User: The site on dynein light chain asks two different things of a binder. One part is a helical face rich in acids and amides, which calls for charge and hydrogen bonding. Beside it runs a strand of aromatic and aliphatic side chains, which calls for greasy contact. Here are the two chains.
Target, dynein light chain: MSEDMQQEAVEVAQEAMDKYNIEKEIAHHIKKEFDARKGATWHCIVGRNFGSFVTHETKHFIYFYLGHCAILLFKTQ
Starting nanobody: QVQLVESGGGLVQAGGSLRLSCAASGFTSPIKLDAWYRQAPGKEREWVAAITVAGGLTKYADSVKGRFTISRDNAKNTVYLQMNSLKPEDTAVYYCYVYSGGEYWGQGTQVTVSA

In silico complex, binder last:
């Protein structure tokens, strides 16, 4: 993921966590925002403690902790 | 070689203050996010504070709001946690977390607050 896109992911995630407390709502906000800005199709998972194994478009994957949550965001197609 | 070096922990009486530092070196990608997490014995790691590098936006866990301040010196690539009005429940190992092309964790610094 490019430097600019990494920064954008962090900023959008922060905005989502300012608006929502429920993990599903946070994930929905991030996914919708990235679909709108970057084109479909993005997927987002927000949780505290989870494992994942996904296939994603090259350079379109990020995983980081923000506050109480781990955030996984990636693009397919 | 990427390194995160925490310092400033120690023993302090309740009501006292400490300032933690986390010096980052060896990063080839700009840091996007710094944070502090802590883990008390027998408990899960919990988030304490975060700062975004680009926007300088700070956020705090409810348990530390008004007492702790996160800040960053961009020239030194160092993040700080100023901890005031310390309580015994603040006793934990404090970990620096950095996102920069990937996740990086410090080795932790012990903070002990005596009653």
How does this nanobody meet the site at the outset?

Advisor: These are in silico predictions, structures and outcomes alike, taken from a model's scoring of the interface; nothing here is measured. Numbering simply runs along each chain, not by an antibody scheme. In the modelled complex, CDR1 and CDR2 face the target's helices. Binder S29 hydrogen-bonds to target E3, K32 forms a salt bridge with E3, and K59 forms one with D18. CDR3 covers the strand: Y99 lies against I62 and F64, while the Y97 side chain hydrogen-bonds to the backbone of Y65. This design is the first reference.

User: The first step makes two substitutions in CDR2, A54->G and L57->K. What is predicted?

Advisor: The pair is expected to enhance affinity, so both enter the reference. L57 only rests against target Q14; K57 keeps that contact and adds a salt bridge to D18. G54 loses the small contact A54 had with Q7. A likely reason for the gain is that lysine's positive charge suits acidic D18 better than leucine does, though the two changes are not separated.

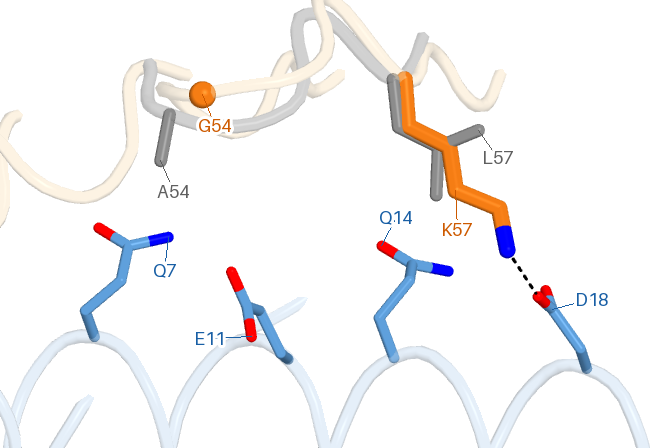
L57->K and A54->G in orange over the old side chains in gray, with target residues Q7, E11, Q14 and D18 in blue. Throughout, dashed lines are the polar contacts of just the one model drawn; the discussion ignores those that don't recur across predictions.

User: The next step joins S29->A in CDR1 with Y99->K in CDR3. How does it fare?

Advisor: It is predicted to be severely damaging, and the reference stays. S29 supplies a hydrogen bond to E3 that alanine's side chain cannot make. Y99 sits against Q6, I62 and F64, where lysine would bring a charge to a largely greasy patch. The model finds no dependable placement for the variant, so its new contacts cannot be read, nor the blame divided.

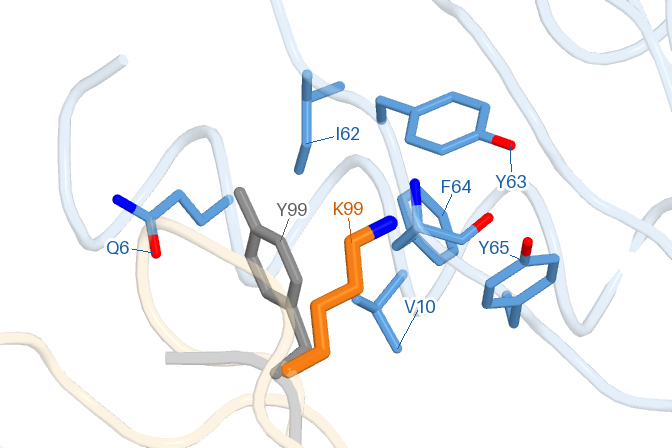
Y99->K laid onto the earlier design's pose, near target residues Q6, V10, I62, Y63, F64 and Y65.

User: Now three substitutions: G54->R and K59->L in CDR2, and G101->S in CDR3. What does the model say?

Advisor: The set is favored by the calculation, and all three are carried forward. G54 has no steady contact, whereas R54 lies along Q7 and forms a salt bridge with E11. S101 keeps the backbone hydrogen bond to Q6 that G101 had and adds another to the same residue. L59 still touches Q14 but gives up K59's salt bridge to D18. New charge pairing at E11 may outweigh that loss, but this is an inference from a combined change.

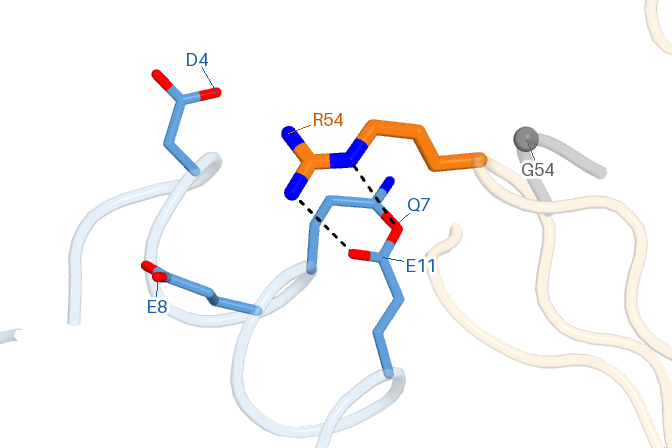
G54->R beside target residues D4, Q7, E8 and E11.

User: This step has four substitutions: S29->Y, K32->N and L33->S in CDR1, with S101->H in CDR3. What is the outcome?

Advisor: The calculation strongly disfavors it, and the reference is unchanged. The old residues do varied work: S29 hydrogen-bonds to E3, K32 pairs with E3 and also reaches Q6 and Q7, L33 touches V10 and L66, and S101 bonds to Q6. No trustworthy pose emerges for the variant. Asparagine has no charge to offer E3, and serine is a poor greasy partner for V10 and L66; either could contribute, but the step cannot say which matters most.

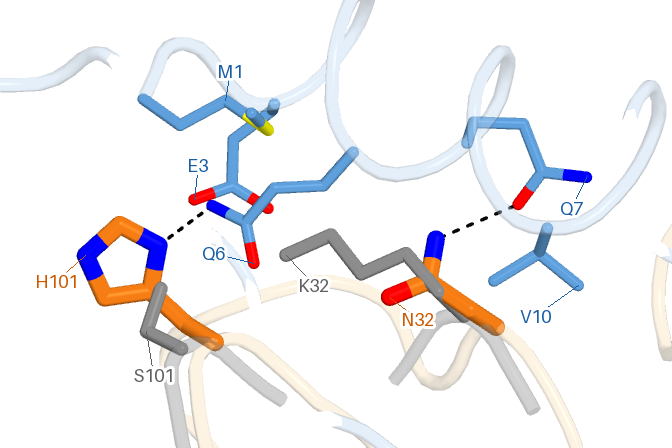
K32->N and S101->H near target residues M1, E3, Q6, Q7 and V10.

User: Another four: P30->Y in CDR1, T52->L in CDR2, and Y99->W and E103->D in CDR3. Where does this lead?

Advisor: To a predicted gain in affinity, and all four join the reference. Y30 makes a backbone hydrogen bond to E3, where P30 only touched it. L52 keeps T52's contacts with V10 and Q14 and adds E11. W99 retains Q6, I62 and F64, and its side chain also hydrogen-bonds to the backbone of Y63. D103 keeps Y65 but loses Y63. Tryptophan's large aromatic surface plausibly suits this strand, though the credit belongs to the group.

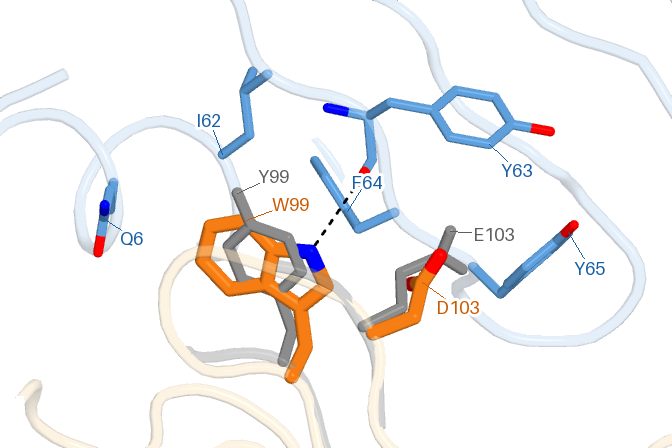
Y99->W and E103->D at target residues Q6, I62, Y63, F64 and Y65.

User: Next come L52->F in CDR2, with Y97->F and S101->T in CDR3. What is expected?

Advisor: The combination is predicted to be heavily damaging, so none of it is kept. In the reference, L52 touches V10, E11 and Q14, Y97 stacks on Y65 and hydrogen-bonds to its backbone, and S101 bonds to Q6. The variant has no reliable modelled pose. One certain chemical difference is that phenylalanine lacks tyrosine's hydroxyl, so F97 cannot repeat that side-chain hydrogen bond. Whether this is the main cause remains open.

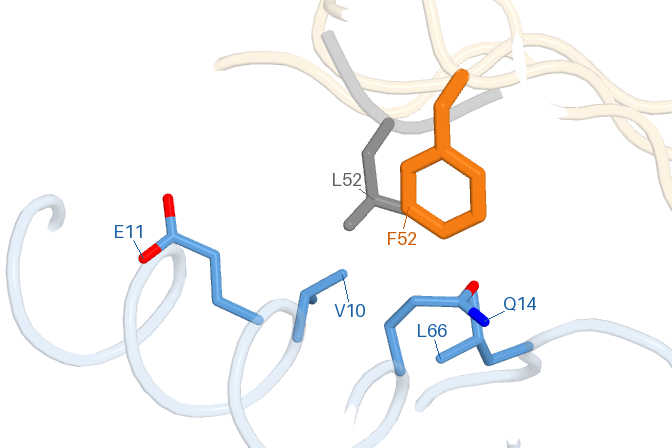
L52->F near target residues V10, E11, Q14 and L66.

User: Now L33->I and D34->N in CDR1, together with D103->L in CDR3. How do they rank?

Advisor: They are predicted to be advantageous, and all three become part of the reference. I33 trades L33's contact with L66 for contacts with V10 and F64. L103 touches both Y63 and Y65, where D103 reached only Y65. Residue 34 has no steady target contact before or after, so its role is unexplained. An uncharged, greasy side chain at 103 seems a better match for two tyrosine rings than an acid, if the contacts are a fair guide.

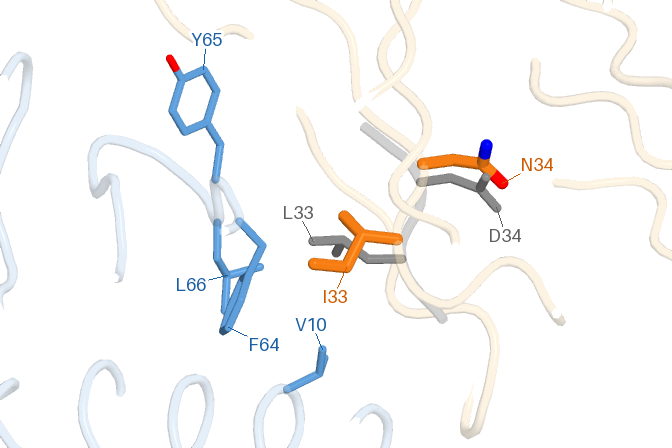
L33->I and D34->N near target residues V10, F64, Y65 and L66.

User: This step stays in CDR1: S29->D, Y30->W and I33->W. What happens?

Advisor: A large loss in affinity is expected, and the reference holds. S29 and Y30 both hydrogen-bond to E3, Y30 through its backbone, while I33 fits against V10 and F64. The model offers no confident arrangement for the variant. D29 would set a negative charge near the negative E3, a likely source of repulsion, but two added tryptophans change the same loop and the effects cannot be told apart.

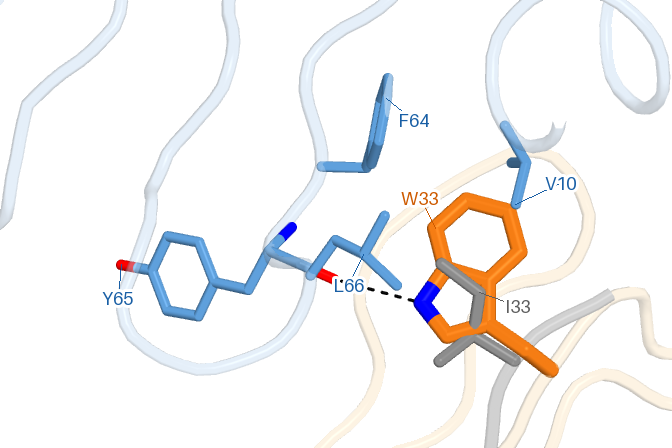
I33->W near target residues V10, F64, Y65 and L66.

User: Three regions change at once here: I33->T in CDR1, R54->Y in CDR2 and L103->F in CDR3. What is the verdict?

Advisor: Strongly disfavored by the calculation; the reference does not move. I33 touches V10 and F64, R54 pairs with E11 and lies on Q7, and L103 spans Y63 and Y65. With no dependable pose, the replacements' contacts are unknown. Tyrosine cannot supply arginine's positive charge to E11, and threonine is more polar than isoleucine. Both are plausible costs, neither isolated.

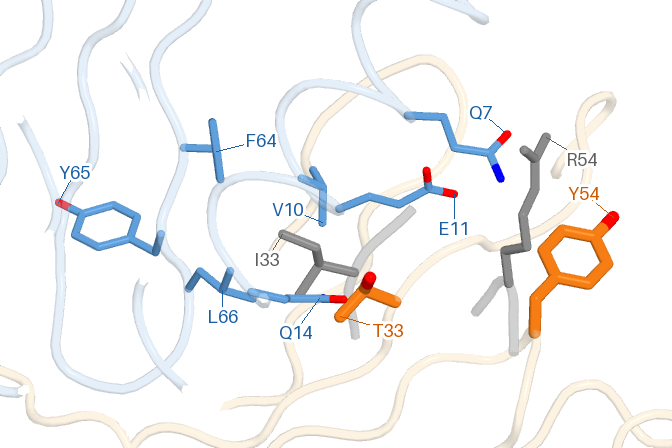
I33->T and R54->Y near target residues Q7, V10, E11, Q14, F64, Y65 and L66.

User: What about Y30->P and I33->L in CDR1 with R54->G in CDR2? All three residues have appeared in earlier references.

Advisor: Together they are predicted to be very damaging, and the reference stays. This time the pose is readable. P30 has only a faint contact with E3 and no longer makes Y30's backbone hydrogen bond. L33 meets L66 instead of V10 and F64. G54 has little hold on Q7 and no salt bridge to E11. Losing arginine's charge beside an acid is a reasonable part of the explanation, alongside the weaker grip at E3.

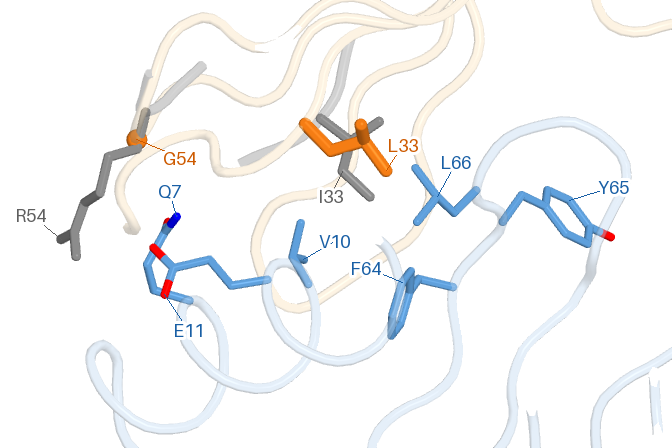
I33->L and R54->G near target residues Q7, V10, E11, F64, Y65 and L66.

User: The next pair is R54->Y in CDR2 and S101->H in CDR3. Does it rank above or below the reference?

Advisor: Below: a plain reduction in affinity is predicted, and neither change is adopted. Y54 still lies on Q7 but drops the salt bridge to E11. H101 keeps the hydrogen bond to Q6 and touches that residue more broadly, while Y30's backbone bond to E3 disappears. The extra contact at Q6 apparently does not repay the lost charge pairing at E11.

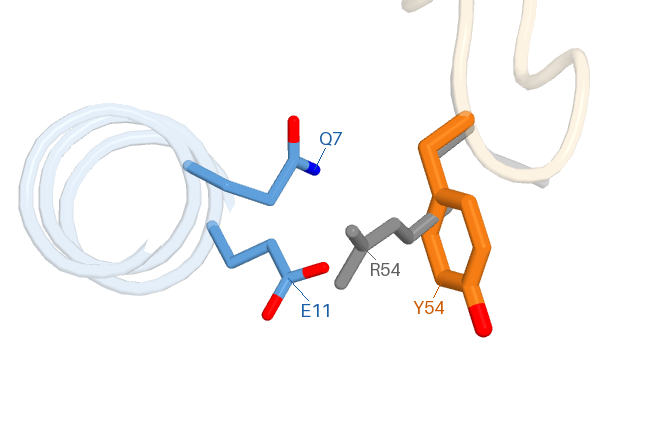
R54->Y beside target residues Q7 and E11.

User: Now K32->D in CDR1 and S101->G in CDR3. What does the calculation give?

Advisor: It gives a severe predicted loss, leaving the reference as it was. K32 forms a salt bridge with E3 and hydrogen-bonds to Q6; D32 does neither and only grazes Q6 and Q7. G101 also loses S101's hydrogen bond to Q6. Contacts from S29 and Y30 to E3, and from R54 to E11, weaken or vanish too. Reversing the charge opposite E3 is the likeliest culprit, since like charges repel.

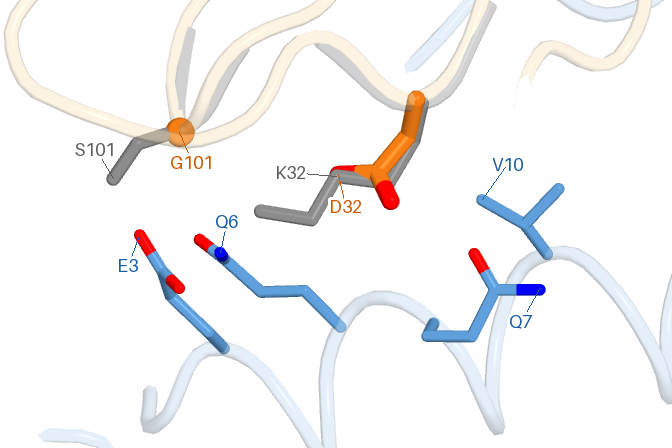
K32->D and S101->G near target residues E3, Q6, Q7 and V10.

User: This step combines N34->D in CDR1 with W99->E and S101->G in CDR3. How does it come out?

Advisor: The set is expected to reduce affinity, by a plain margin, and is not carried forward. W99 covers Q6, I62 and F64 and bonds to the backbone of Y63; E99 retains only F64. G101 still reaches Q6, now through its backbone, and residue 34 again has no steady contact. A charged glutamate is probably a poor substitute for a large aromatic ring on this greasy strand.

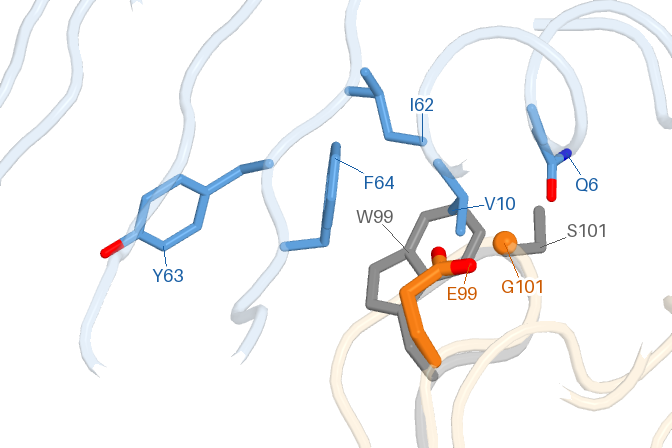
W99->E and S101->G near target residues Q6, V10, I62, Y63 and F64.

User: Three more: S29->N in CDR1, L59->Y in CDR2 and L103->W in CDR3. What is predicted?

Advisor: A plain loss, so the reference is retained. Locally the picture looks respectable: Y59 keeps L66 and gains a hydrogen bond to D18, and W103 still meets Y63 and Y65. However, N29 touches E3 without S29's hydrogen bond, Y30's backbone bond to E3 goes, and Y37 loses its contact with Y65. Weaker hydrogen bonding at E3 may matter, but the contacts do not fully settle the result.

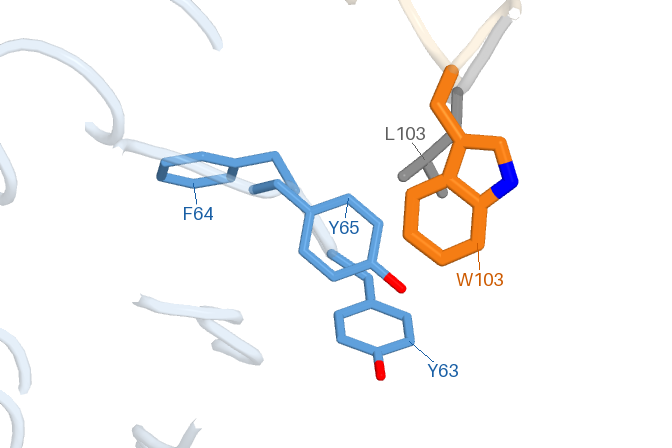
L103->W near target residues Y63, F64 and Y65.

User: Here L52->F in CDR2 returns with Y97->F in CDR3, this time without a change at 101. What follows?

Advisor: The pair is predicted to be highly damaging, and the reference stands. So the threonine at 101 is not needed for a large loss. F52 actually touches more than L52 does, adding V10 and L66 to Q14. F97, by contrast, has no steady target contact: the stacking on Y65 and the hydrogen bond to its backbone are both gone. That points towards the missing hydroxyl at 97, although F52 is present in both tests.

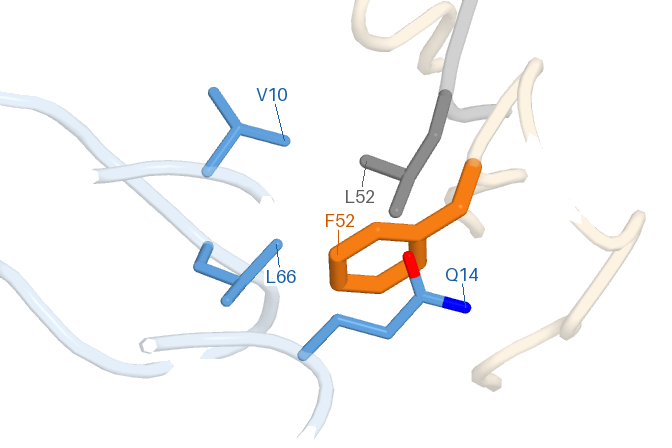
L52->F near target residues V10, Q14 and L66.

User: And R54->H in CDR2 with W99->Y and L103->D in CDR3?

Advisor: This is disfavored by the calculation, a plain loss, and no change is kept. H54 still contacts Q7 and hydrogen-bonds to E11, in place of the arginine salt bridge. Y99 holds I62 and F64 but loses Q6 and the bond to Y63's backbone. D103 has only marginal contact with Y63 and Y65. Smaller aromatic surface at 99 and an acid at 103 both plausibly weaken the hold on the strand.

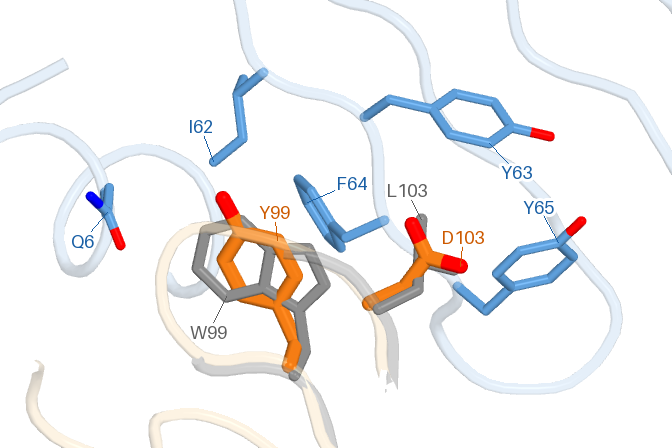
W99->Y and L103->D near target residues Q6, I62, Y63, F64 and Y65.

User: Which design is the best of them all, then?

Advisor: It is the reference set when L33->I, D34->N and D103->L were adopted, and it is predicted to bind far better than the start.
Best design: QVQLVESGGGLVQAGGSLRLSCAASGFTSYIKINAWYRQAPGKEREWVAAILVRGGKTLYADSVKGRFTISRDNAKNTVYLQMNSLKPEDTAVYYCYVWSSGLYWGQGTQVTVSA
Relative to the start it carries P30->Y, L33->I, D34->N, T52->L, A54->R, L57->K, K59->L, Y99->W, G101->S and E103->L.

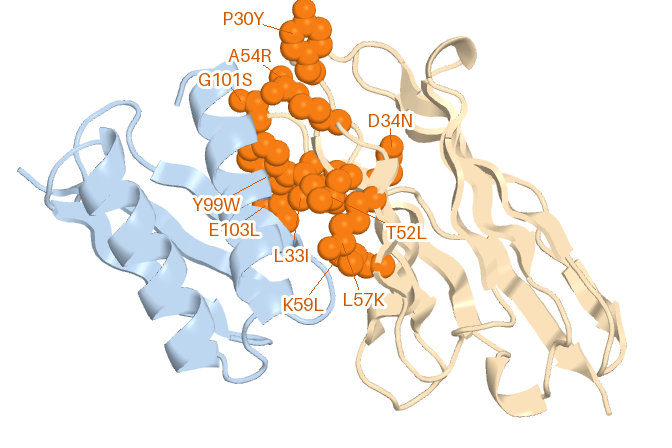
The whole final complex, with the target in pale blue, the nanobody in pale orange, and the side chains that differ from the start as orange spheres.

User: What does this target want from a binder?

Advisor: On the helical side, the predictions favor positive charge facing acids: K32 opposite E3, R54 opposite E11 and K57 opposite D18. Every replacement of K32, and every replacement of R54 once it is in place, falls in a losing set. S29 is best left as a small hydrogen-bonding residue near E3, and an acid at 29 or 32 is best avoided. Serine at 101 suits Q6, though its own contribution is never isolated.

On the strand side, the predictions favor a broad aromatic residue at 99, with tryptophan ahead of tyrosine and both lysine and glutamate in losing sets. They favor tyrosine at 97, whose side chain can bond to Y65's backbone; phenylalanine there accompanies a large loss twice, each time beside F52. Mid-sized aliphatic residues look best at 33, 52 and 103: isoleucine, leucine and leucine. Polar or much bulkier replacements at 33 lose, as do phenylalanine at 52 and phenylalanine, tryptophan or a return to aspartate at 103, always in company with other changes.

The broader lesson is to match charge to the helices and greasy surface to the strand, and not to judge a substitution by its new contacts alone. F52 and Y59 both gain contacts within sets that are predicted to bind less well.